Sequence changes in an antibody Fv modelled against a bacterial DUF302 protein

The target was a bacterial DUF302 domain-containing protein.

Target sequence: MKCGLKKKVTLPFAQSIANIKKELSNEGFLVLTEFNMRAILKDALGVEFESYILLGVLNPAFTHRILISQKEAGIFLPIQIAIYEEFGEIWVCSELASDSMGGAENPQLADIAAEMDISIGRAMERV

Starting Fv, with each chain numbered sequentially: VH: EVKLEESGGGLVQPGGSMKLSCVASGFAFSDKSMNWVRQSPEKGLDWVAEIESKISDYVTHYAESVKGRFTISRDDSKNSVYLQMNNLRPEDTGIYYCTPDATTFRYWGQGTLVTVSA VL: DVVMTQTPLSLPVSLGDQASISCRSSQSLNKYGGDEYLHWFLQKPGQSPKLLIYKVSNRLSGVPERFSGSGSGTDFTLKISRVEAEDLGVYFCSQTTFVPPTFGGGTKLEIK

In silico complex, binder last:
Amino acid sequence: MKCGLKKKVTLPFAQSIANIKKELSNEGFLVLTEFNMRAILKDALGVEFESYILLGVLNPAFTHRILISQKEAGIFLPIQIAIYEEFGEIWVCSELASDSMGGAENPQLADIAAEMDISIGRAMERV
Amino acid sequence: EVKLEESGGGLVQPGGSMKLSCVASGFAFSDKSMNWVRQSPEKGLDWVAEIESKISDYVTHYAESVKGRFTISRDDSKNSVYLQMNNLRPEDTGIYYCTPDATTFRYWGQGTLVTVSA
Amino acid sequence: DVVMTQTPLSLPVSLGDQASISCRSSQSLNKYGGDEYLHWFLQKPGQSPKLLIYKVSNRLSGVPERFSGSGSGTDFTLKISRVEAEDLGVYFCSQTTFVPPTFGGGTKLEIK
Repeated sequence: MKCGLKKKVTLPFAQSIANIKKELSNEGFLVLTEFNMRAILKDALGVEFESYILLGVLNPAFTHRILISQKEAGIFLPIQIAIYEEFGEIWVCSELASDSMGGAENPQLADIAAEMDISIGRAMERV
Repeated sequence: EVKLEESGGGLVQPGGSMKLSCVASGFAFSDKSMNWVRQSPEKGLDWVAEIESKISDYVTHYAESVKGRFTISRDDSKNSVYLQMNNLRPEDTGIYYCTPDATTFRYWGQGTLVTVSA
Repeated sequence: DVVMTQTPLSLPVSLGDQASISCRSSQSLNKYGGDEYLHWFLQKPGQSPKLLIYKVSNRLSGVPERFSGSGSGTDFTLKISRVEAEDLGVYFCSQTTFVPPTFGGGTKLEIK
């Protein structure tokens, strides 16, 4: 699996999370899940890990169009966005809807996925 | 430039109490876990306690040797971390450092000396 | 807890010698795969520890190239290719792969 969009950000970690959530909200996305991977790995395995937040996001308008077009495509939602620290640098990494739903098998679904990728891309540009 | 300044150490009798403070600057304090690590001639360096950042709900962790006696806390508005030490023992004697982020222990303060002796 | 054992406890050298310091962990630091969080520090008299090498082999910016780290699993080594007077002091290893983080007992690098 390849990361669709990846960007180094300059705000502090907590502010970067708040900023990406704000920009996603401006594009109509809801944050449905938020996993603190540092906490999960410490609790489950007893290991240290750098700060890592995984967001699951979903735009209701796109989701409605996706599910009308092809109901089983719902298994590719929500869209995952990772915010993580790597030796003092903070990265945001988003998957793209077109990577899972962009095939030629359903051109209508592929068009919706491409539109969603543009919307995610606008949010990523602003962080 | 990252700065860490520990204070509050001194001489205390066994069974006594003491509160250490650390003021930090030069990094996003509220994003980082904060740790106390101590150093003594007998035991060398040993990790004492950790308090997580707000994103991790300020969860605390303690070395078994201090659990129940020490309490770590933080005040993000003051860029400060604290260690309340109760029922002190001679083996708690050492230099106490505060350090951000336990993944590498890159930054250390100058330390504050705690001496527990009759 | 993971026990970190350093050898030797004292390492007398002449300036210009190569020095080699060993650190052994009681548990493999790659138990789950991935990066090994084994670090090396130098502490000079009256100073706090200073990080030299992180994650086995990565020199921190400003650390001279004569310092190198190597190893894997349970066995790790710090080498100094040509010891200079500024390198004298106590070296510590530390593991931060597992909670709680733990430290080696130290190796004093000193003049013969």

All structures and outcomes described here came from computed predictions, and no affinity was measured.

The first mutant changed R to Q at heavy position 106, in CDR-H3, where the arginine only grazed target F87. On a quick pass, the change seemed neutral for predicted binding, and the starting design remained the reference. Q106 made no stable contact, and heavy H61 no longer rested on target K42. Neither loss appeared to matter much.

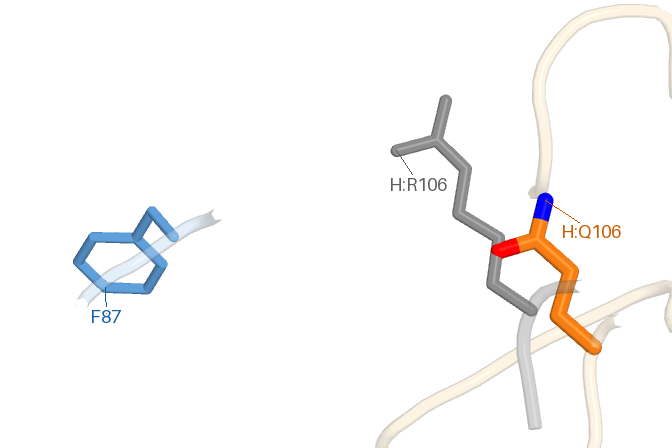
R to Q at heavy position 106 near target F87, with the old side chain in gray, the new one in orange and target residues in blue. In every panel, a dashed line is a polar contact in that particular model; the description keeps to bonds found in a majority of the models.

The next mutant changed T to V at light position 96, a CDR-L3 residue in marginal contact with target E48. Predicted binding improved, and this mutant became the reference. V96 was just as peripheral, so the contacts did not explain the gain.

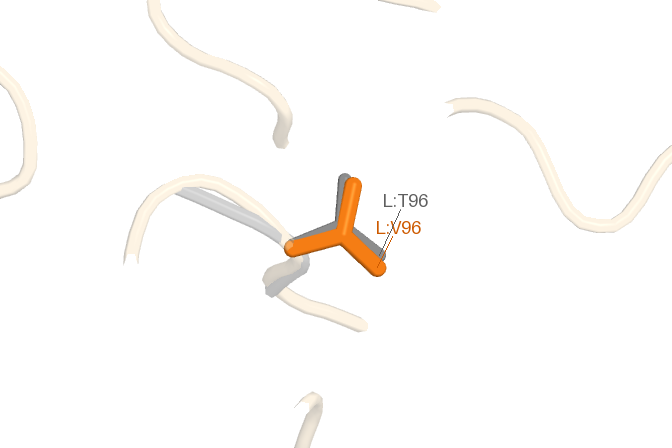
T to V at light position 96, with no target residue near enough to be drawn.

Heavy position 31, in CDR-H1, was changed from D to L. The aspartate lay against target P12 and F13 and hydrogen-bonded to the backbone of F13 and A14. Under this change, the modelled interface became far weaker, and the reference was kept. The mutant could not be placed on the target with confidence. F13 and A14 begin a helix, where exposed backbone NH groups favor a negatively charged acceptor. Aspartate probably capped this helix, which a leucine side chain cannot do.

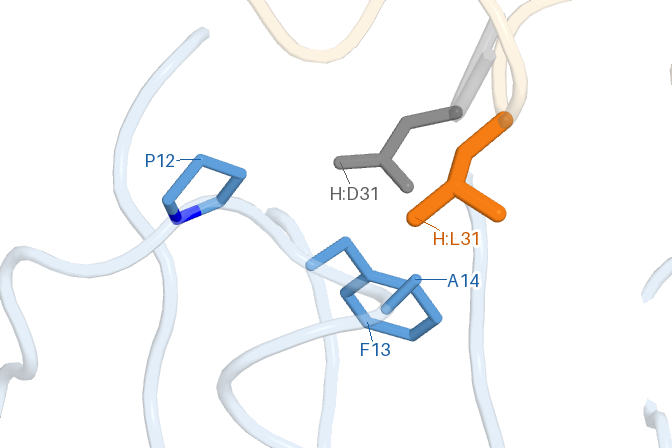
D to L at heavy position 31, with target P12, F13 and A14.

A change of Y to V at light position 54 replaced a framework residue that leaned on target F87. It left the binder about equally potent in the prediction, and it was not adopted. V54 had no persistent contact with the target, suggesting that the aromatic contact with F87 contributed little.

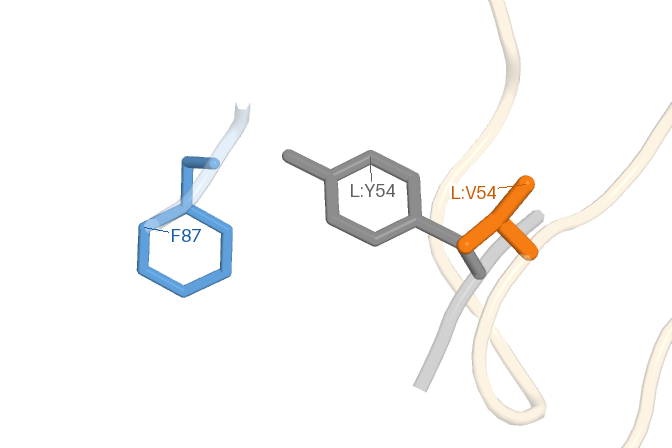
Y to V at light position 54, with target F87.

One mutant combined S to Q at heavy position 33 with I to V at heavy position 55. In the reference, S33 of CDR-H1 only brushed target R38. I55 of CDR-H2 sat against target F13, A14 and I53, with a backbone hydrogen bond to N36. The predicted effect of the pair was stronger binding, and both changes entered the reference. Q33 packed against R38, while V55 kept the isoleucine's contacts and added target I17. Heavy E50 lost its salt bridge to R38. The longer reach of glutamine or a closer fit of valine in the hydrophobic patch could have been responsible, but neither change was tested alone.

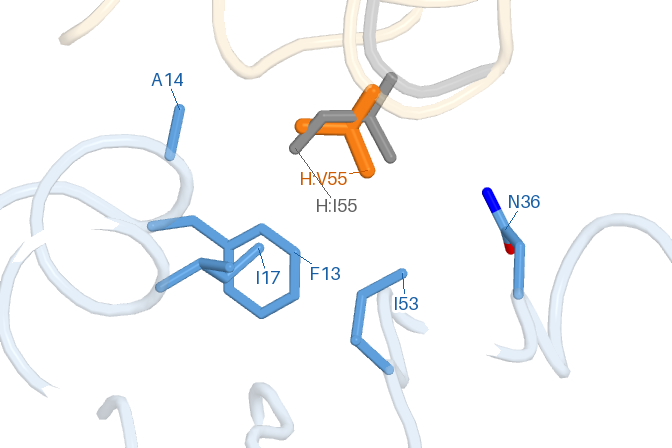
I to V at heavy position 55, with target F13, A14, I17, N36 and I53.

The following mutant changed D to V at heavy position 31, replacing the residue that touched target P12 and bonded to the backbone of F13 and A14. At first look, this seemed to hurt predicted binding severely, and the change was discarded. No reliable bound arrangement emerged. Valine is nearer to aspartate in size than leucine is, but it likewise offers no acceptor to the helix end.

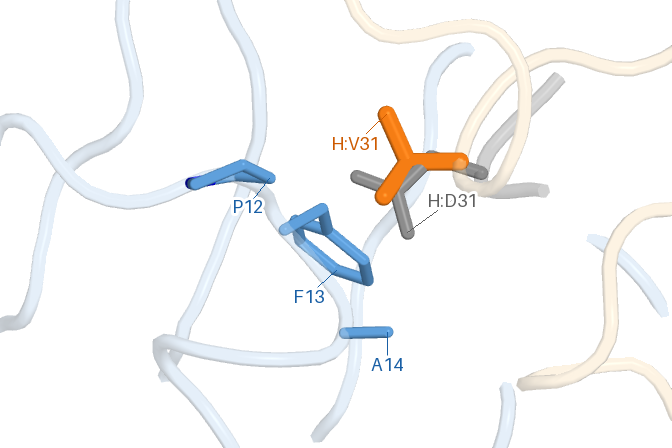
D to V at heavy position 31, with target P12, F13 and A14.

D to A at heavy position 31 was then paired with F to L at light position 98. The aspartate engaged target P12, F13 and A14, and the CDR-L3 phenylalanine lay on target V47. Computed binding suffered greatly, and neither change was retained. The model gave no trustworthy placement for this mutant. Loss of the aspartate was a plausible cause on its own, so the effect of L98 remained unknown.

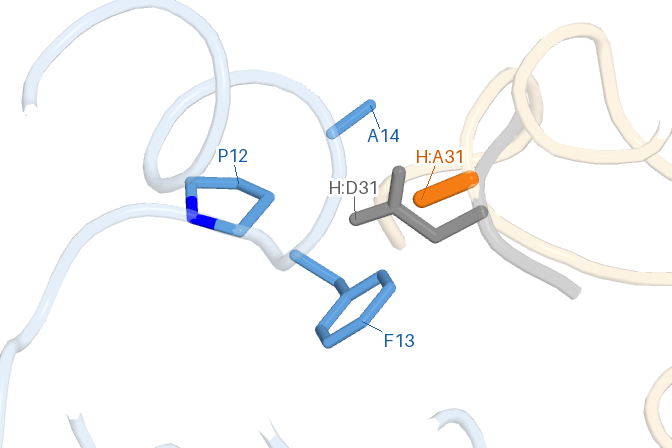
D to A at heavy position 31, with target P12, F13 and A14.

Another mutant carried D to S at heavy position 31 and Q to R at heavy position 33. These replaced the aspartate at the target's helix end and the glutamine resting on target R38. Under the two changes, the predicted interface became much weaker, and the reference stood. The binding geometry was again uncertain. Serine can accept hydrogen bonds but is short and uncharged, and R33 would have brought positive charge near target R38 and K42. Either could have contributed.

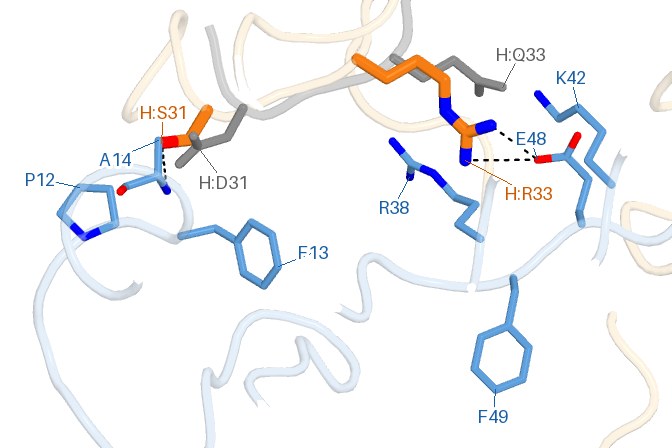
D to S at heavy position 31 and Q to R at heavy position 33, with target residues including F13, A14, R38, K42 and E48.

Light position 37, in CDR-L1, was changed from Y to R. The tyrosine made only glancing contact with target E50. The change rendered the binder far more potent in the prediction, and the mutant became the reference. R37 formed a salt bridge with target E50. A long, positive side chain probably suited this acidic loop, which also carries E48, and turned a nearly idle position into a charge pair.

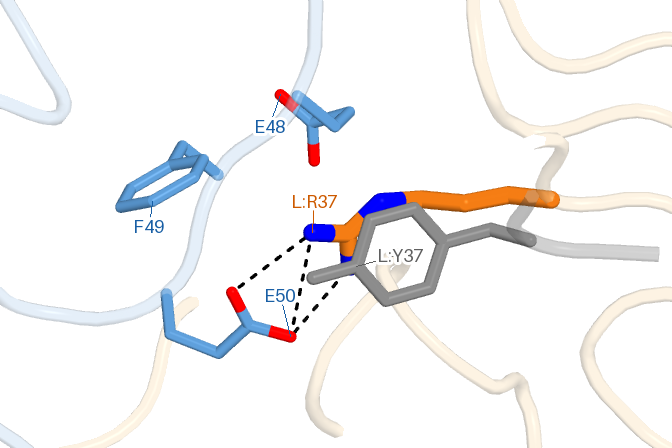
Y to R at light position 37, with target E48, F49 and E50.

A change of K to E at heavy position 54 reversed the charge of a CDR-H2 residue that had no lasting contact with the target. The computed effect was that binding became neither stronger nor weaker, and the lysine was kept. E54 also stayed clear of the target, which probably explained the indifference to charge.

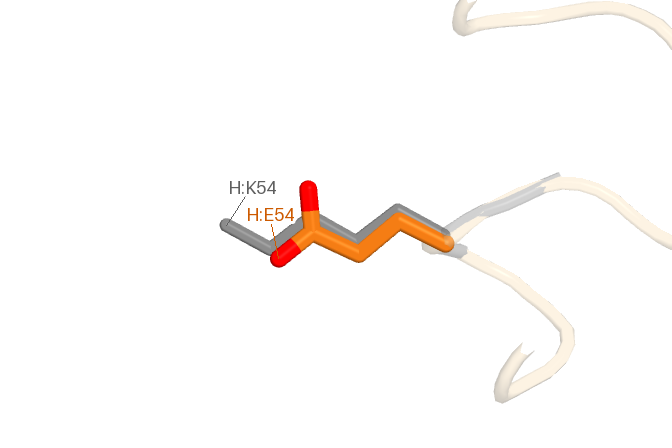
K to E at heavy position 54, with no target residue within drawing range.

The next mutant changed D to G at heavy position 31, removing the side chain that met target P12, F13 and A14. On a quick pass, this seemed to hurt predicted binding badly, and it was not carried forward. G31 made no consistent contact, and heavy Q33 lost a hydrogen bond to target E48 that it had formed in the current reference. Because glycine adds no bulk, crowding was unlikely to be the common problem at this position. Loss of the carboxylate's hydrogen bonds fitted every substitution tried.

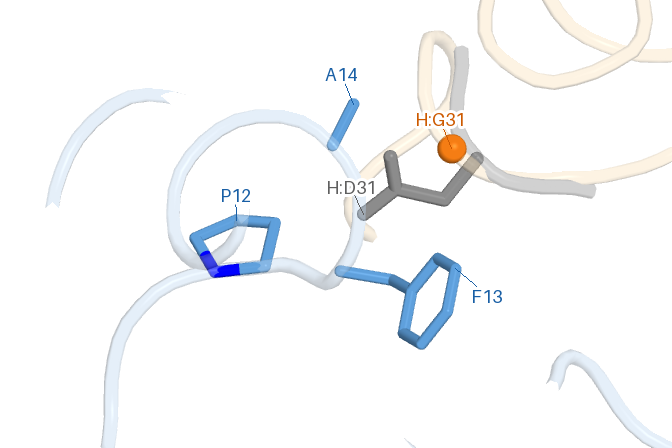
D to G at heavy position 31, with target P12, F13 and A14.

Heavy position 33 was changed from Q to E, replacing the amide that hydrogen-bonded to target E48. Predicted binding suffered, and the glutamine was retained. E33 formed salt bridges with target R38 and K42, but it also lay close to the like charge of E48, while heavy E52 no longer did. Trading a hydrogen-bond donor for a buried or partly buried acid may have cost more than the salt bridges returned, particularly as heavy E50 and E52 already supplied negative charge to this region.

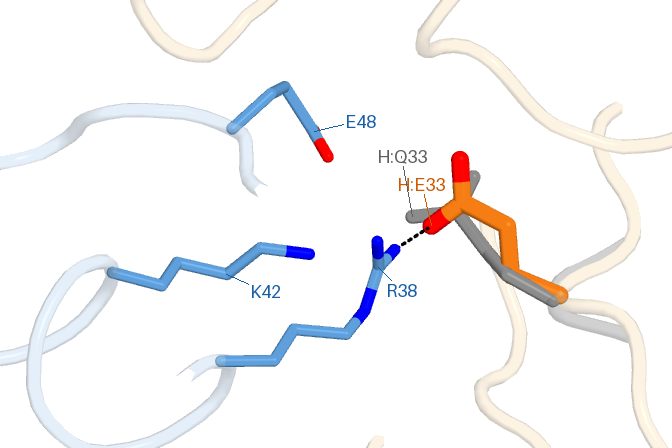
Q to E at heavy position 33, with target R38, K42 and E48.

V to T at heavy position 55 was tested together with Y to F at light position 32. The valine nestled against target F13, A14, I17 and I53, and the CDR-L1 tyrosine covered target L45 and V47. Under these changes, the modelled interface became weaker, and both were dropped. T55 kept I53 and made a backbone hydrogen bond to N36, but lost F13, A14 and I17. Light F32 preserved the tyrosine's contacts. This pointed to the polar hydroxyl in a hydrophobic patch as the likelier cause, although the two changes were not separated.

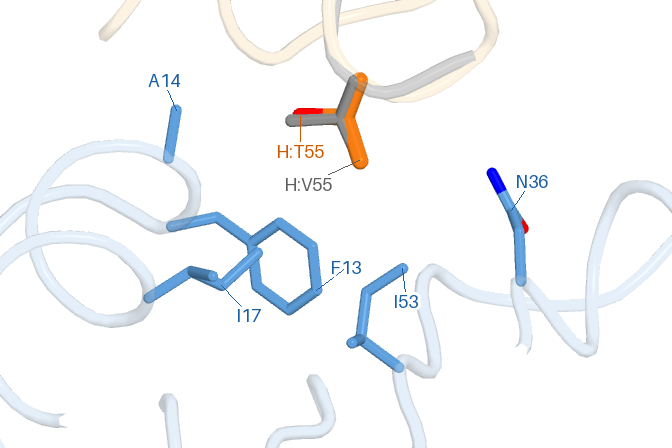
V to T at heavy position 55, with target F13, A14, I17, N36 and I53.

A change of T to G at light position 97 affected a CDR-L3 residue whose backbone hydrogen-bonded to that of target E48. The binder was predicted to be about as potent as the reference, which was kept. G97 made the same bond, although light V99 lost its packing against E48. The threonine side chain was probably dispensable because the interaction ran through the main chain.

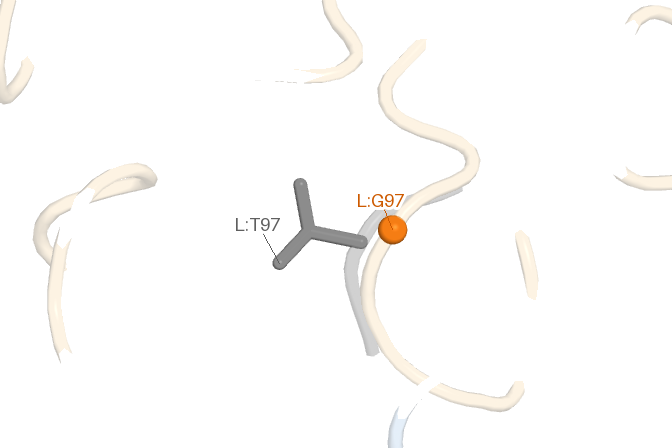
T to G at light position 97, with no target residue close enough to appear.

Heavy position 56, in CDR-H2, was changed from S to A. The serine hydrogen-bonded to target N36. The predicted effect was weaker binding, and the serine stayed. A56 was left with only slight contact with N36. Since the two residues differ by just a hydroxyl, the lost hydrogen bond was the simplest explanation.

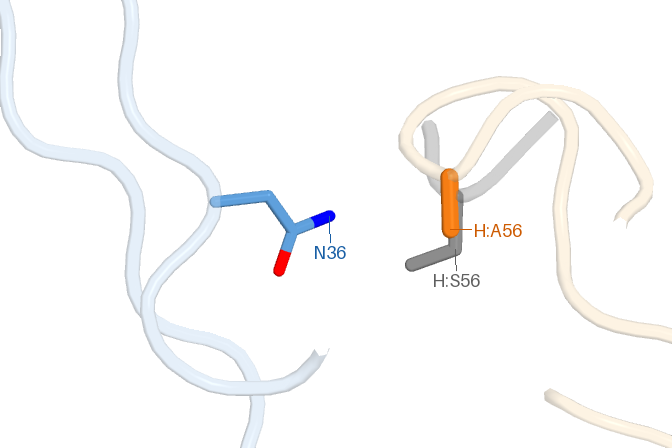
S to A at heavy position 56, with target N36.

A further mutant combined K to R at heavy position 32 with Y to W at light position 32. The CDR-H1 lysine formed a salt bridge with target E85, and the tyrosine lay across target L45 and V47. At first look, the pair seemed to hurt predicted binding, and the reference was unchanged. Heavy R32 kept the bridge to E85. Light W32 touched L45 but not V47, and light R37 lost its salt bridge to target E50. The larger ring may have disturbed the fit of CDR-L1, though a contribution from heavy R32 could not be excluded.

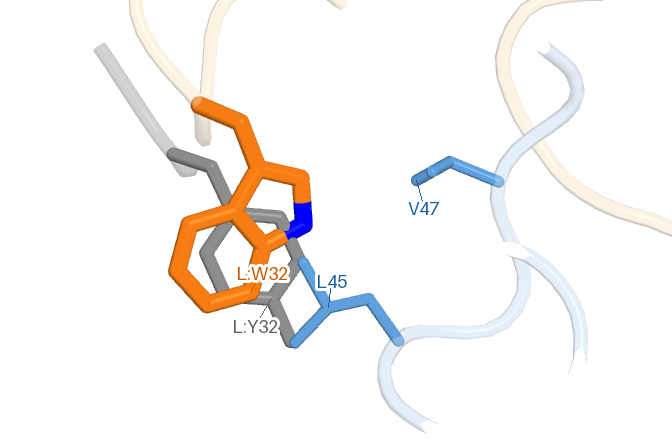
Y to W at light position 32, with target L45 and V47.

The best design overall carried T to V at light position 96, Y to R at light position 37, S to Q at heavy position 33 and I to V at heavy position 55. It was predicted to bind far better than the starting design, and its interface was modelled with moderate confidence.

Final sequence: VH: EVKLEESGGGLVQPGGSMKLSCVASGFAFSDKQMNWVRQSPEKGLDWVAEIESKVSDYVTHYAESVKGRFTISRDDSKNSVYLQMNNLRPEDTGIYYCTPDATTFRYWGQGTLVTVSA VL: DVVMTQTPLSLPVSLGDQASISCRSSQSLNKYGGDERLHWFLQKPGQSPKLLIYKVSNRLSGVPERFSGSGSGTDFTLKISRVEAEDLGVYFCSQVTFVPPTFGGGTKLEIK

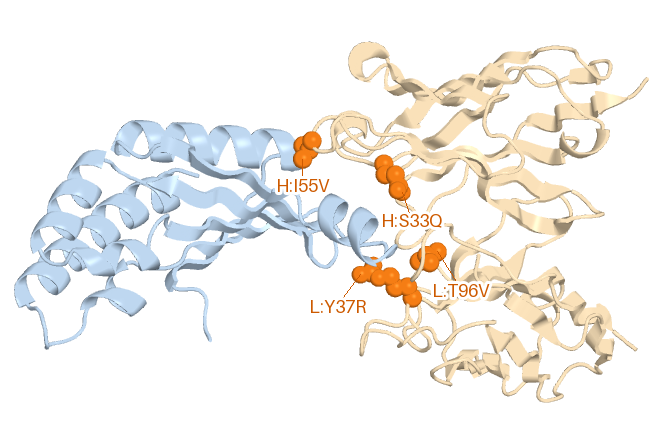
The final complex, with the target in pale blue, the binder in pale orange and side chains that differ from the start as orange spheres.

Taken together, the predictions favored aspartate at heavy position 31, facing the backbone of target F13 and A14, and arginine at light position 37, paired with target E50. They also favored a compact hydrophobic residue at heavy 55 against target F13, A14, I17 and I53, a hydroxyl at heavy 56 for target N36, and a neutral amide at heavy 33 beside target E48. Valine was preferred at light 96 for no evident reason.

The favored design also kept heavy K32 paired with target E85, heavy E50 and E52 facing the basic patch of target R38 and K42, and light Y32, F98 and V99 against the target segment from L45 to E48, though none of these was varied alone. Heavy 54 and 106 and light 54 and 97 tolerated the changes tried. The predictions argued against replacing heavy D31, placing an acid at heavy 33 or removing the hydroxyl at heavy 56. Less certainly, they argued against a polar residue at heavy 55 and a bulkier ring at light 32.